# A nanobody against the UPF0102 protein DBX45_01420

The starting design is a 115-residue nanobody that sits across a helix and a neighbouring strand of its target, the UPF0102 protein DBX45_01420 from an Oscillospiraceae bacterium. All structures and outcomes here are computed predictions, and no binding has been measured.

Target sequence: MKDKAAEFITPEEQAKHKRAVGADGETAACELLGKKGYEITARNYRAGRGEIDIIARSERHIVFVEVKTRTAGTLIQGAAAVDRGKRRSIIACARQYLDTHQLDLYPRFDVIEVYTQDGSVIEINHIENAFDGRGRPTV

Starting nanobody: QVQLVESGGGLVQAGGSLRLSCAASGFTVSTNSMYWYRQAPGKEREWVAAILIVLNSIEYADSVKGRFTISRDNAKNTVYLQMNSLKPEDTAVYYCYVILNGSYWGQGTQVTVSA

Folding the sequences together gives this model.
Amino acid sequence: MKDKAAEFITPEEQAKHKRAVGADGETAACELLGKKGYEITARNYRAGRGEIDIIARSERHIVFVEVKTRTAGTLIQGAAAVDRGKRRSIIACARQYLDTHQLDLYPRFDVIEVYTQDGSVIEINHIENAFDGRGRPTV
Amino acid sequence: QVQLVESGGGLVQAGGSLRLSCAASGFTVSTNSMYWYRQAPGKEREWVAAILIVLNSIEYADSVKGRFTISRDNAKNTVYLQMNSLKPEDTAVYYCYVILNGSYWGQGTQVTVSA
């Protein structure tokens, strides 16, 4: 068994691994959801002409997540700014998922905003229930 | 094929220590975030510890901070959970977990802490 050095990734090793994997906003969102106790049931789910970045579940909810990656400090920094067409596409795709999986869970549509600076994630904002099943923003 | 195999569970007296192992195959531990969860009888599965690659952090649930340590051996593609100062309330099935294209769980290993 290796000692301390084998048990932790050094800052330099983490930087090398991050470059190889990328500053992936979806992966950061999955990490946040995992830490919050959600089970990720699918990533990049496609149905019809739509795609959902992450589908996750909790005890009571099946959650359809759109991930928005933003450079820190951009002027157009809005919570839950998912355009109307994208919201309709996500909802249509979610309905097909629900039709094929027959879950007894409440649907929820979330947005996770991932802020990057110099290729690193510096902040994540999880907006639960960002729009309803008719596509209307709730926040 | 993604597989996670936990081992190292057992019966231990309060105040004792155990080291759990999670042998991974089908993916590389060094480039993926790795998690420990636990589930006590009649309770929901709860998060215990994580190594988060993209967020660049090692995190613990408040109930285990200072007592548990998550670590990795990249050469063995294995994740560990060192559990010290064990309490009866730490009794649970402990699961290794990874998020790749979906969620993958190990089979779990039972930890029982007697008073």
């Amino acid at each position: 068994m290796k000692d301390k050095a084998a048990e932790f990734i050094t800052p330099e090793e983490q930087a090398k691994h991050k470059r190889a994997v990328g500053a992936d906003g979806e992966t950061a969102a999955c990490e946040l959801l995992g830490k919050k106790g959600y089970e990720i049931t699918a990533r990049n789910y496609r149905a019809g002409r739509g795609e959902i970045d992450i589908i996750a579940r909790s005890e009571r909810h099946i959650v359809f997540v759109e991930v928005k990656t933003r450079t820190a400090g951009t002027l157009i920094q809005g919570a839950a700014a998912v355009d109307r067409g994208k919201r309709r596409s996500i909802i249509a795709c979610a309905r097909q998922y629900l039709d094929t999986h027959q879950l007894d869970l409440y649907p929820r549509f979330d947005v996770i905003e991932v802020y990057t600076q110099d290729g690193s994630v510096i902040e994540i904002n999880h907006i639960e229930n960002a729009f309803d099943g008719r596509g209307r923003p709730t926040v | 094929q993604v597989q996670l195999v936990e081992s190292g569970g057992g019966l231990v007296q309060a105040g004792g220590s155990l080291r759990l192992s999670c042998a991974a195959s089908g993916f590389t531990v060094s480039t993926n975030s790795m998690y420990w969860y636990r589930q006590a009888p009649g309770k929901e599965r709860e998060w215990v510890a994580a190594i988060l690659i993209v967020l660049n952090s090692i995190e613990y649930a408040d109930s285990v901070k200072g007592r548990f340590t998550i670590s990795r051996d990249n050469a063995k593609n294995t994740v560990y959970l060192q559990m010290n100062s064990l309490k009866p309330e730490d009794t649970a099935v402990y699961y290794c977990y990874v998020i790749l294209n979906g969620s993958y769980w190990g089979q779990g290993t039972q930890v029982t802490v007697s008073a």

Numbering runs sequentially along each chain, not by an antibody scheme. The binder's CDR2 loop lies on the helix, where the backbone of residues 53 to 55 hydrogen-bonds to target Glu31. Binder Trp47 rests against target Lys35, which also forms a salt bridge with binder Glu59. CDR3 follows the strand from target Glu39 to Arg43.

## The face of the helix

Step 1 is Tyr35Lys, in CDR1. Judged against the starting design, it confers diminished predicted binding. The tyrosine lies against target Gly34, whereas the lysine variant cannot be placed reliably. A positive charge may be unwelcome so close to target Lys35. The starting sequence remains the working design, the one on which the next edit is made.

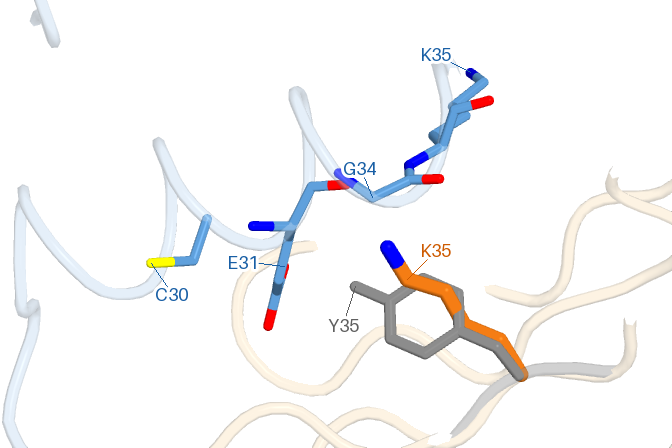
Tyr35Lys is overlaid on the earlier pose near target Glu31, Gly34 and Lys35, with the old side chain gray, the new one orange and the target blue. Only one of the repeated predictions is pictured each time, with dashes for its possible hydrogen bonds; the text goes by what most predictions agree on, which may be fewer bonds.

In step 2, with Ser33Val introduced in CDR1, predicted affinity falls. Serine touches and hydrogen-bonds to target Glu31, and with valine no dependable binding mode emerges. A branched side chain may fit poorly beside that carboxylate. The edit is dropped.

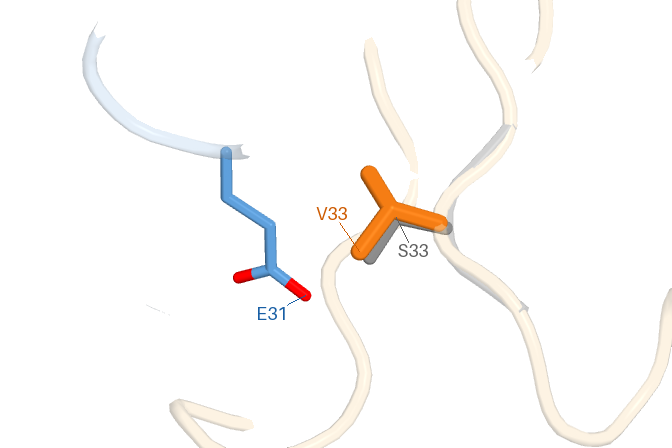
Ser33Val is overlaid on the earlier pose beside target Glu31.

Step 3 looks at Leu52Tyr, in CDR2, and the predicted call is reduced binding. Leucine rests against target Glu31, while the variant's position is uncertain. The aromatic ring may need more room than the helix leaves, and Leu52 stays.

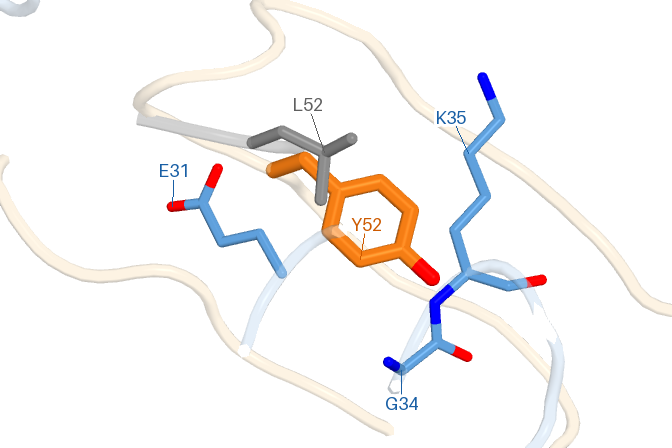
Leu52Tyr is shown with target Glu31, Gly34 and Lys35.

## CDR3 along the strand

In step 4, the Gly102Asn variant is predicted to bind more tightly than the working design. Glycine only grazes target Ile40, and asparagine brushes both Ile40 and Thr41. The binder also shifts: its Tyr35 gains a hydrogen bond to the backbone of target Glu31 and contact with target Lys35, and its Tyr37 bonds to the backbone of target Gly37. The benefit may owe more to this reseating than to asparagine's own light contacts. Asn102 joins the working design.

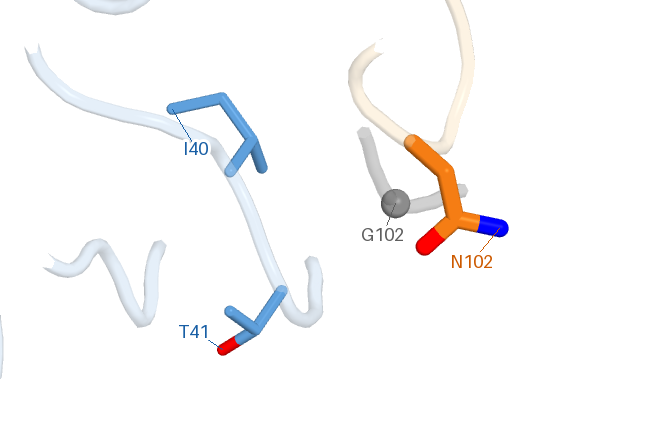
Gly102Asn is shown beside target Ile40 and Thr41.

## CDR1 and CDR2 around target Glu31

Step 5 combines Asn32Thr, Tyr35Arg, Val54Leu and Ser57Leu. Summed up briefly, the prediction is much worse. Beforehand, binder Asn32 skims target His17, Tyr35 and Val54 both sit on the helix, and Ser57 has no lasting contact. Afterwards there is no trustworthy pose. Arginine again brings positive charge near target Lys35, and leucine may crowd target Thr27 and Ala28, but the effects cannot be separated. None of the edits is kept.

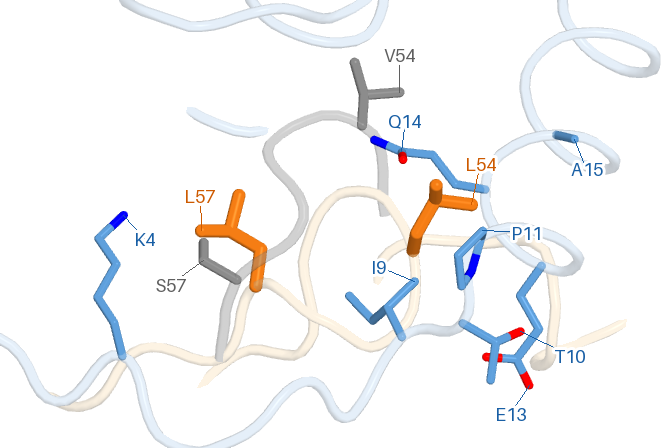
Val54Leu and Ser57Leu are overlaid on the earlier pose, with target residues including Ile9, Pro11 and Gln14.

Step 6 is Ser33Pro, and modelled engagement with the target intensifies. Proline gives up serine's hydrogen bond to target Glu31 but still lies against it, and binder Leu55 gains contact with target Ala28. That hydrogen bond therefore appears dispensable. Unlike valine, proline locks its backbone into a ring, which may hold CDR1 in a suitable shape. Pro33 is carried forward.

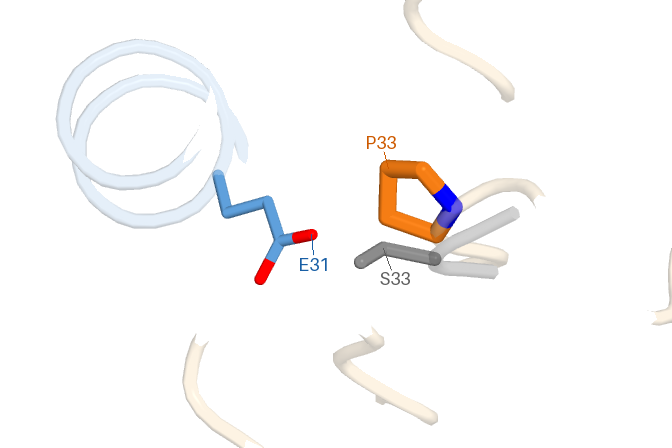
Ser33Pro is shown next to target Glu31.

Step 7 is Leu52Phe. Judged against the working design, it confers greatly diminished predicted binding. Leucine touches target Glu31, while phenylalanine also reaches Gly34 and Lys35. The binder moves, gaining a salt bridge from its Arg45 to target Glu39 and some packing on target Thr27 and Val121, but its Tyr35 loses both hydrogen bond and packing on the helix. As with tyrosine at 52, the ring seems too bulky, and new contacts need not repay those they displace. Leucine is retained.

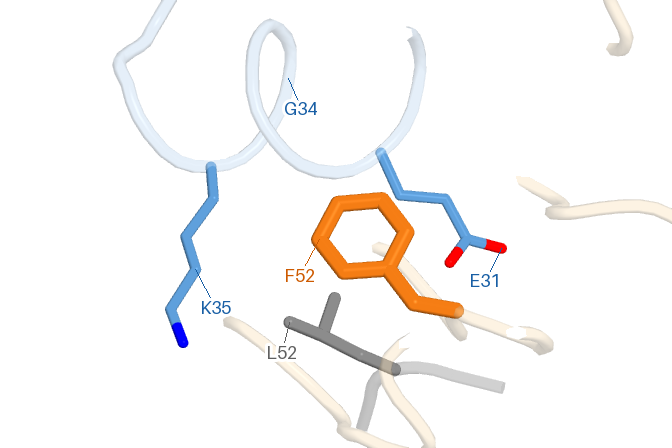
Leu52Phe is shown with target Glu31, Gly34 and Lys35.

In step 8, with Ser57His introduced in CDR2, computed affinity falls sharply. Neither residue makes a persistent contact with the target. The pose shifts, but the contacts do not explain the loss. Ser57 stays.

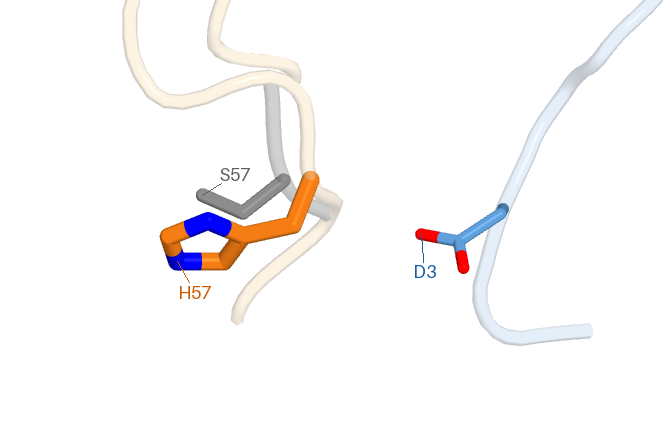
Ser57His is shown with target Asp3, the old binder overlaid on the new pose.

## Where helix and strand meet

Step 9 looks at Tyr35Gly, Ile53Leu, Asn56Pro and Asn102Val together, and the predicted call is enhanced binding. In CDR3, Val102 settles against target Ile40, Thr41 and Ala42, where asparagine made only glancing contact. Valine is nonpolar and favors extended backbones, which plausibly suits this strand. Binder Gly35 gives up tyrosine's helix contacts, Leu53 keeps the backbone bond to target Glu31, and position 56 has no steady partner before or after.

The binder reseats, with framework Gln39 hydrogen-bonding to target Glu59 and Arg45 replacing Tyr37 in bonding to the backbone of target Gly37. Binder Leu55 takes over from Val54 in packing against target Glu31, and binder Tyr97 eases away from target Gly34. No single edit can claim the gain, and all four enter the working design.

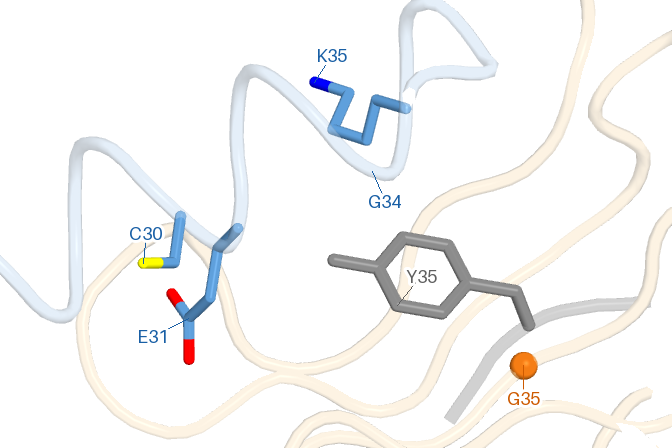
Tyr35Gly is shown with target Cys30, Glu31, Gly34 and Lys35.

In step 10, the Ser103Lys variant is predicted to bind far less tightly than the working design. This CDR3 serine nestles against target Glu39 and Ile40, hydrogen-bonding to the Ile40 backbone through both its own backbone and its hydroxyl. With lysine, no reliable complex is found. Although lysine might seem a good partner for Glu39, it probably cannot reproduce this close fit. The edit is set aside.

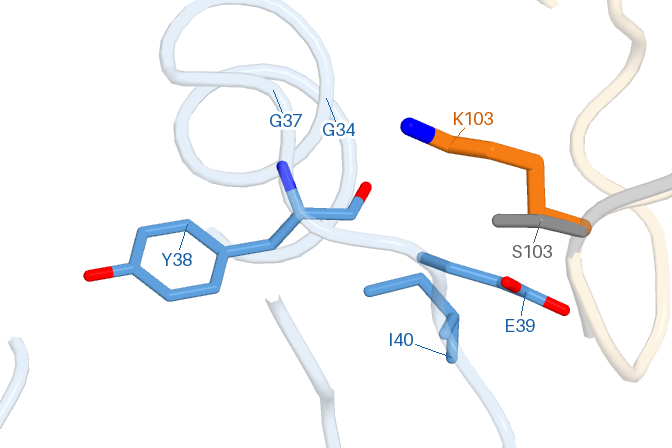
Ser103Lys is overlaid on the earlier pose near target Tyr38, Glu39 and Ile40.

## Across the CDR surface

Step 11 combines Pro33Gly, Leu52Gly, Leu53Tyr and Leu55Val. In short, the computed result is far worse. All four original residues contact target Glu31, and Leu55 also covers target Ala28 and Leu32. The variant has no well-defined placement. Glycines may loosen the loops while smaller side chains remove packing, though individual blame cannot be assigned. The working design is unchanged.

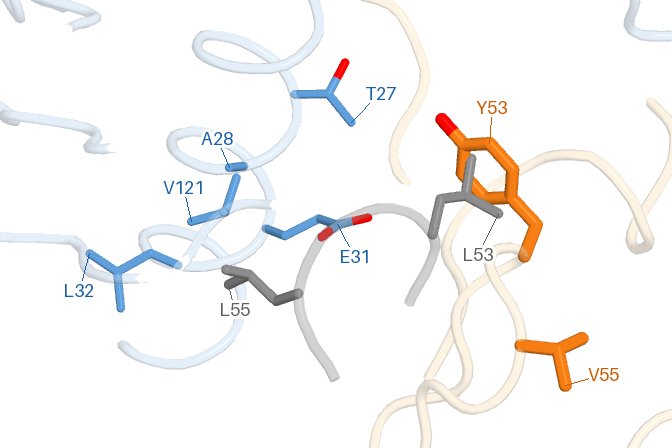
Leu53Tyr and Leu55Val are overlaid on the earlier pose near target Ala28, Glu31 and Leu32.

Step 12 makes Val54Ala, Leu55Ser, Ile99Asn and Leu100Tyr, and predicted engagement fades markedly. Binder Val54 and Leu55 cover a largely nonpolar patch formed by target Thr27, Ala28, Leu32 and Val121. In CDR3, Ile99 meets target Cys30 and Leu100 grazes target Arg43. The variant cannot be positioned with confidence, perhaps because smaller or polar residues strip hydrophobic contact from both loops at once. These edits are discarded.

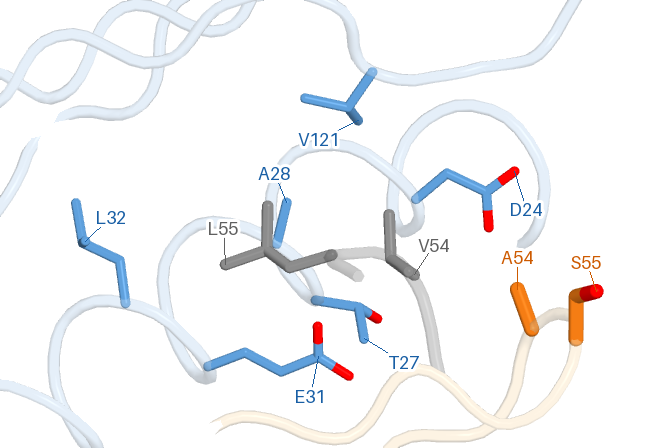
Val54Ala and Leu55Ser are overlaid on the earlier pose near target Thr27, Ala28, Leu32 and Val121.

Step 13 brings Thr31Ser, Pro33Ser, Ser57Asn and Leu100Pro. Judged against the working design, the set confers much weaker modelled binding. Binder Thr31 and Ser57 have no stable target contact, Pro33 leans on target Glu31, and Leu100 just reaches target Arg43. No convincing pose remains. Undoing the proline of step 6 probably contributes, and a proline at 100 may distort CDR3. Nothing is carried forward.

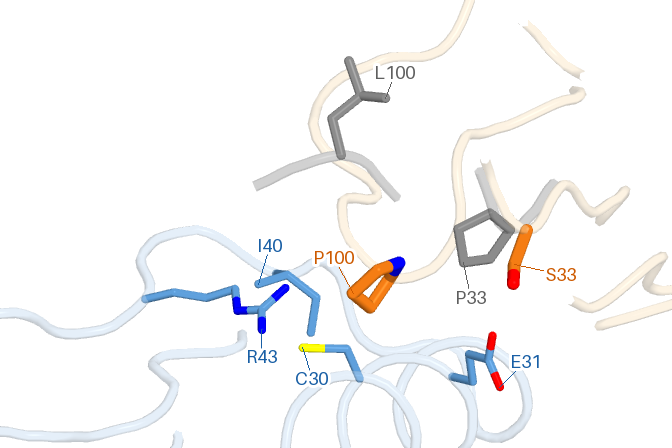
Leu100Pro and Pro33Ser are overlaid on the earlier pose with target Cys30, Glu31, Ile40 and Arg43.

In step 14, with Pro33Ile, Val54Tyr, Glu59Pro and Tyr97Gln introduced, expected affinity drops steeply. Binder Pro33 and Val54 sit on the helix, Glu59 pairs with target Lys35, and Tyr97 lightly touches target Gly34. The variant's pose is unresolved. Proline cannot supply the salt bridge, tyrosine may overfill valine's place, and isoleucine repeats the branching of Ser33Val. Any of these could matter, and the set is rejected.

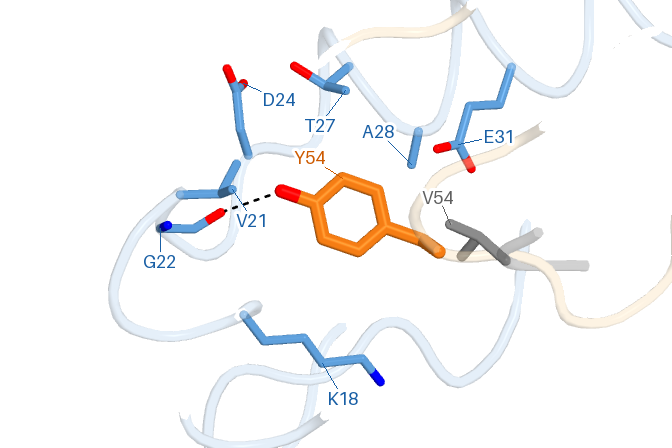
Val54Tyr is shown with target residues including Asp24, Thr27, Ala28 and Glu31.

Step 15 looks at Leu53Arg, Tyr97Asn, Leu100Ile and Ser103Lys, and the predicted call is strongly reduced binding. Binder Leu53 and Ser103 hydrogen-bond to target Glu31 and Ile40 respectively, while Tyr97 and Leu100 make only marginal contacts. The variant finds no secure seat. Ser103Lys was very costly alone and could account for this, so little can be concluded about its companions. The working design stands.

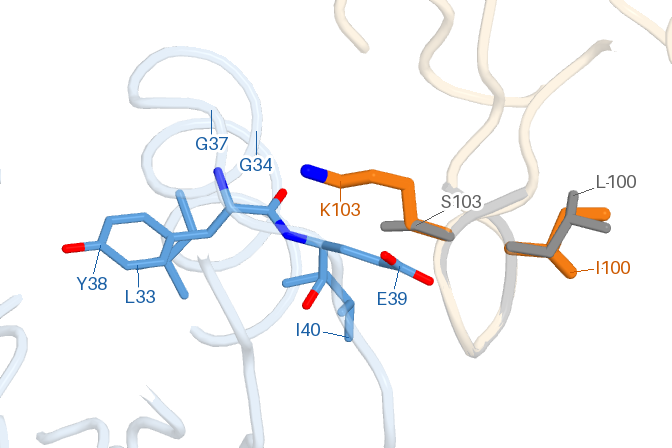
Ser103Lys and Leu100Ile are overlaid on the earlier pose near target Gly37, Glu39 and Ile40.

## What this target asks of a binder

The best design overall is the one from step 9, predicted to bind far better than the start and modelled with a confident interface. It carries Ser33Pro, Tyr35Gly, Ile53Leu, Asn56Pro and Gly102Val.

Final nanobody: QVQLVESGGGLVQAGGSLRLSCAASGFTVSTNPMGWYRQAPGKEREWVAAILLVLPSIEYADSVKGRFTISRDNAKNTVYLQMNSLKPEDTAVYYCYVILNVSYWGQGTQVTVSA

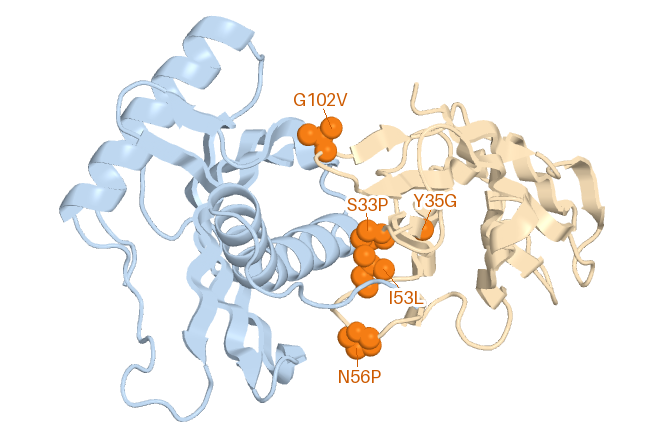
The final complex shows the target in pale blue and the binder in pale orange, with side chains that differ from the start as orange spheres.

The predictions favor a binder that holds helix and strand together. On the helix, the backbone of binder residues 53 to 55 bonds to target Glu31, flanked by Pro33 and Leu52, while aliphatic Val54 and Leu55 cover the nonpolar patch. Binder Trp47 and an acidic residue at 59 meet target Lys35, and framework Tyr37, Gln39 and Arg45 add hydrogen bonds, although none of these is tested alone. In CDR3, the favored design has hydrophobic Ile99 on target Cys30, Val102 along the strand, and a small, hydrogen-bonding Ser103 at target Ile40.

The predictions disfavor aromatic rings at binder position 52, positive charge at 35, valine at 33, histidine at 57 and lysine at 103. Resizing the side chains at 54 and 55, or making 55 and 99 polar, also looks unfavorable, though that evidence comes only from combined edits.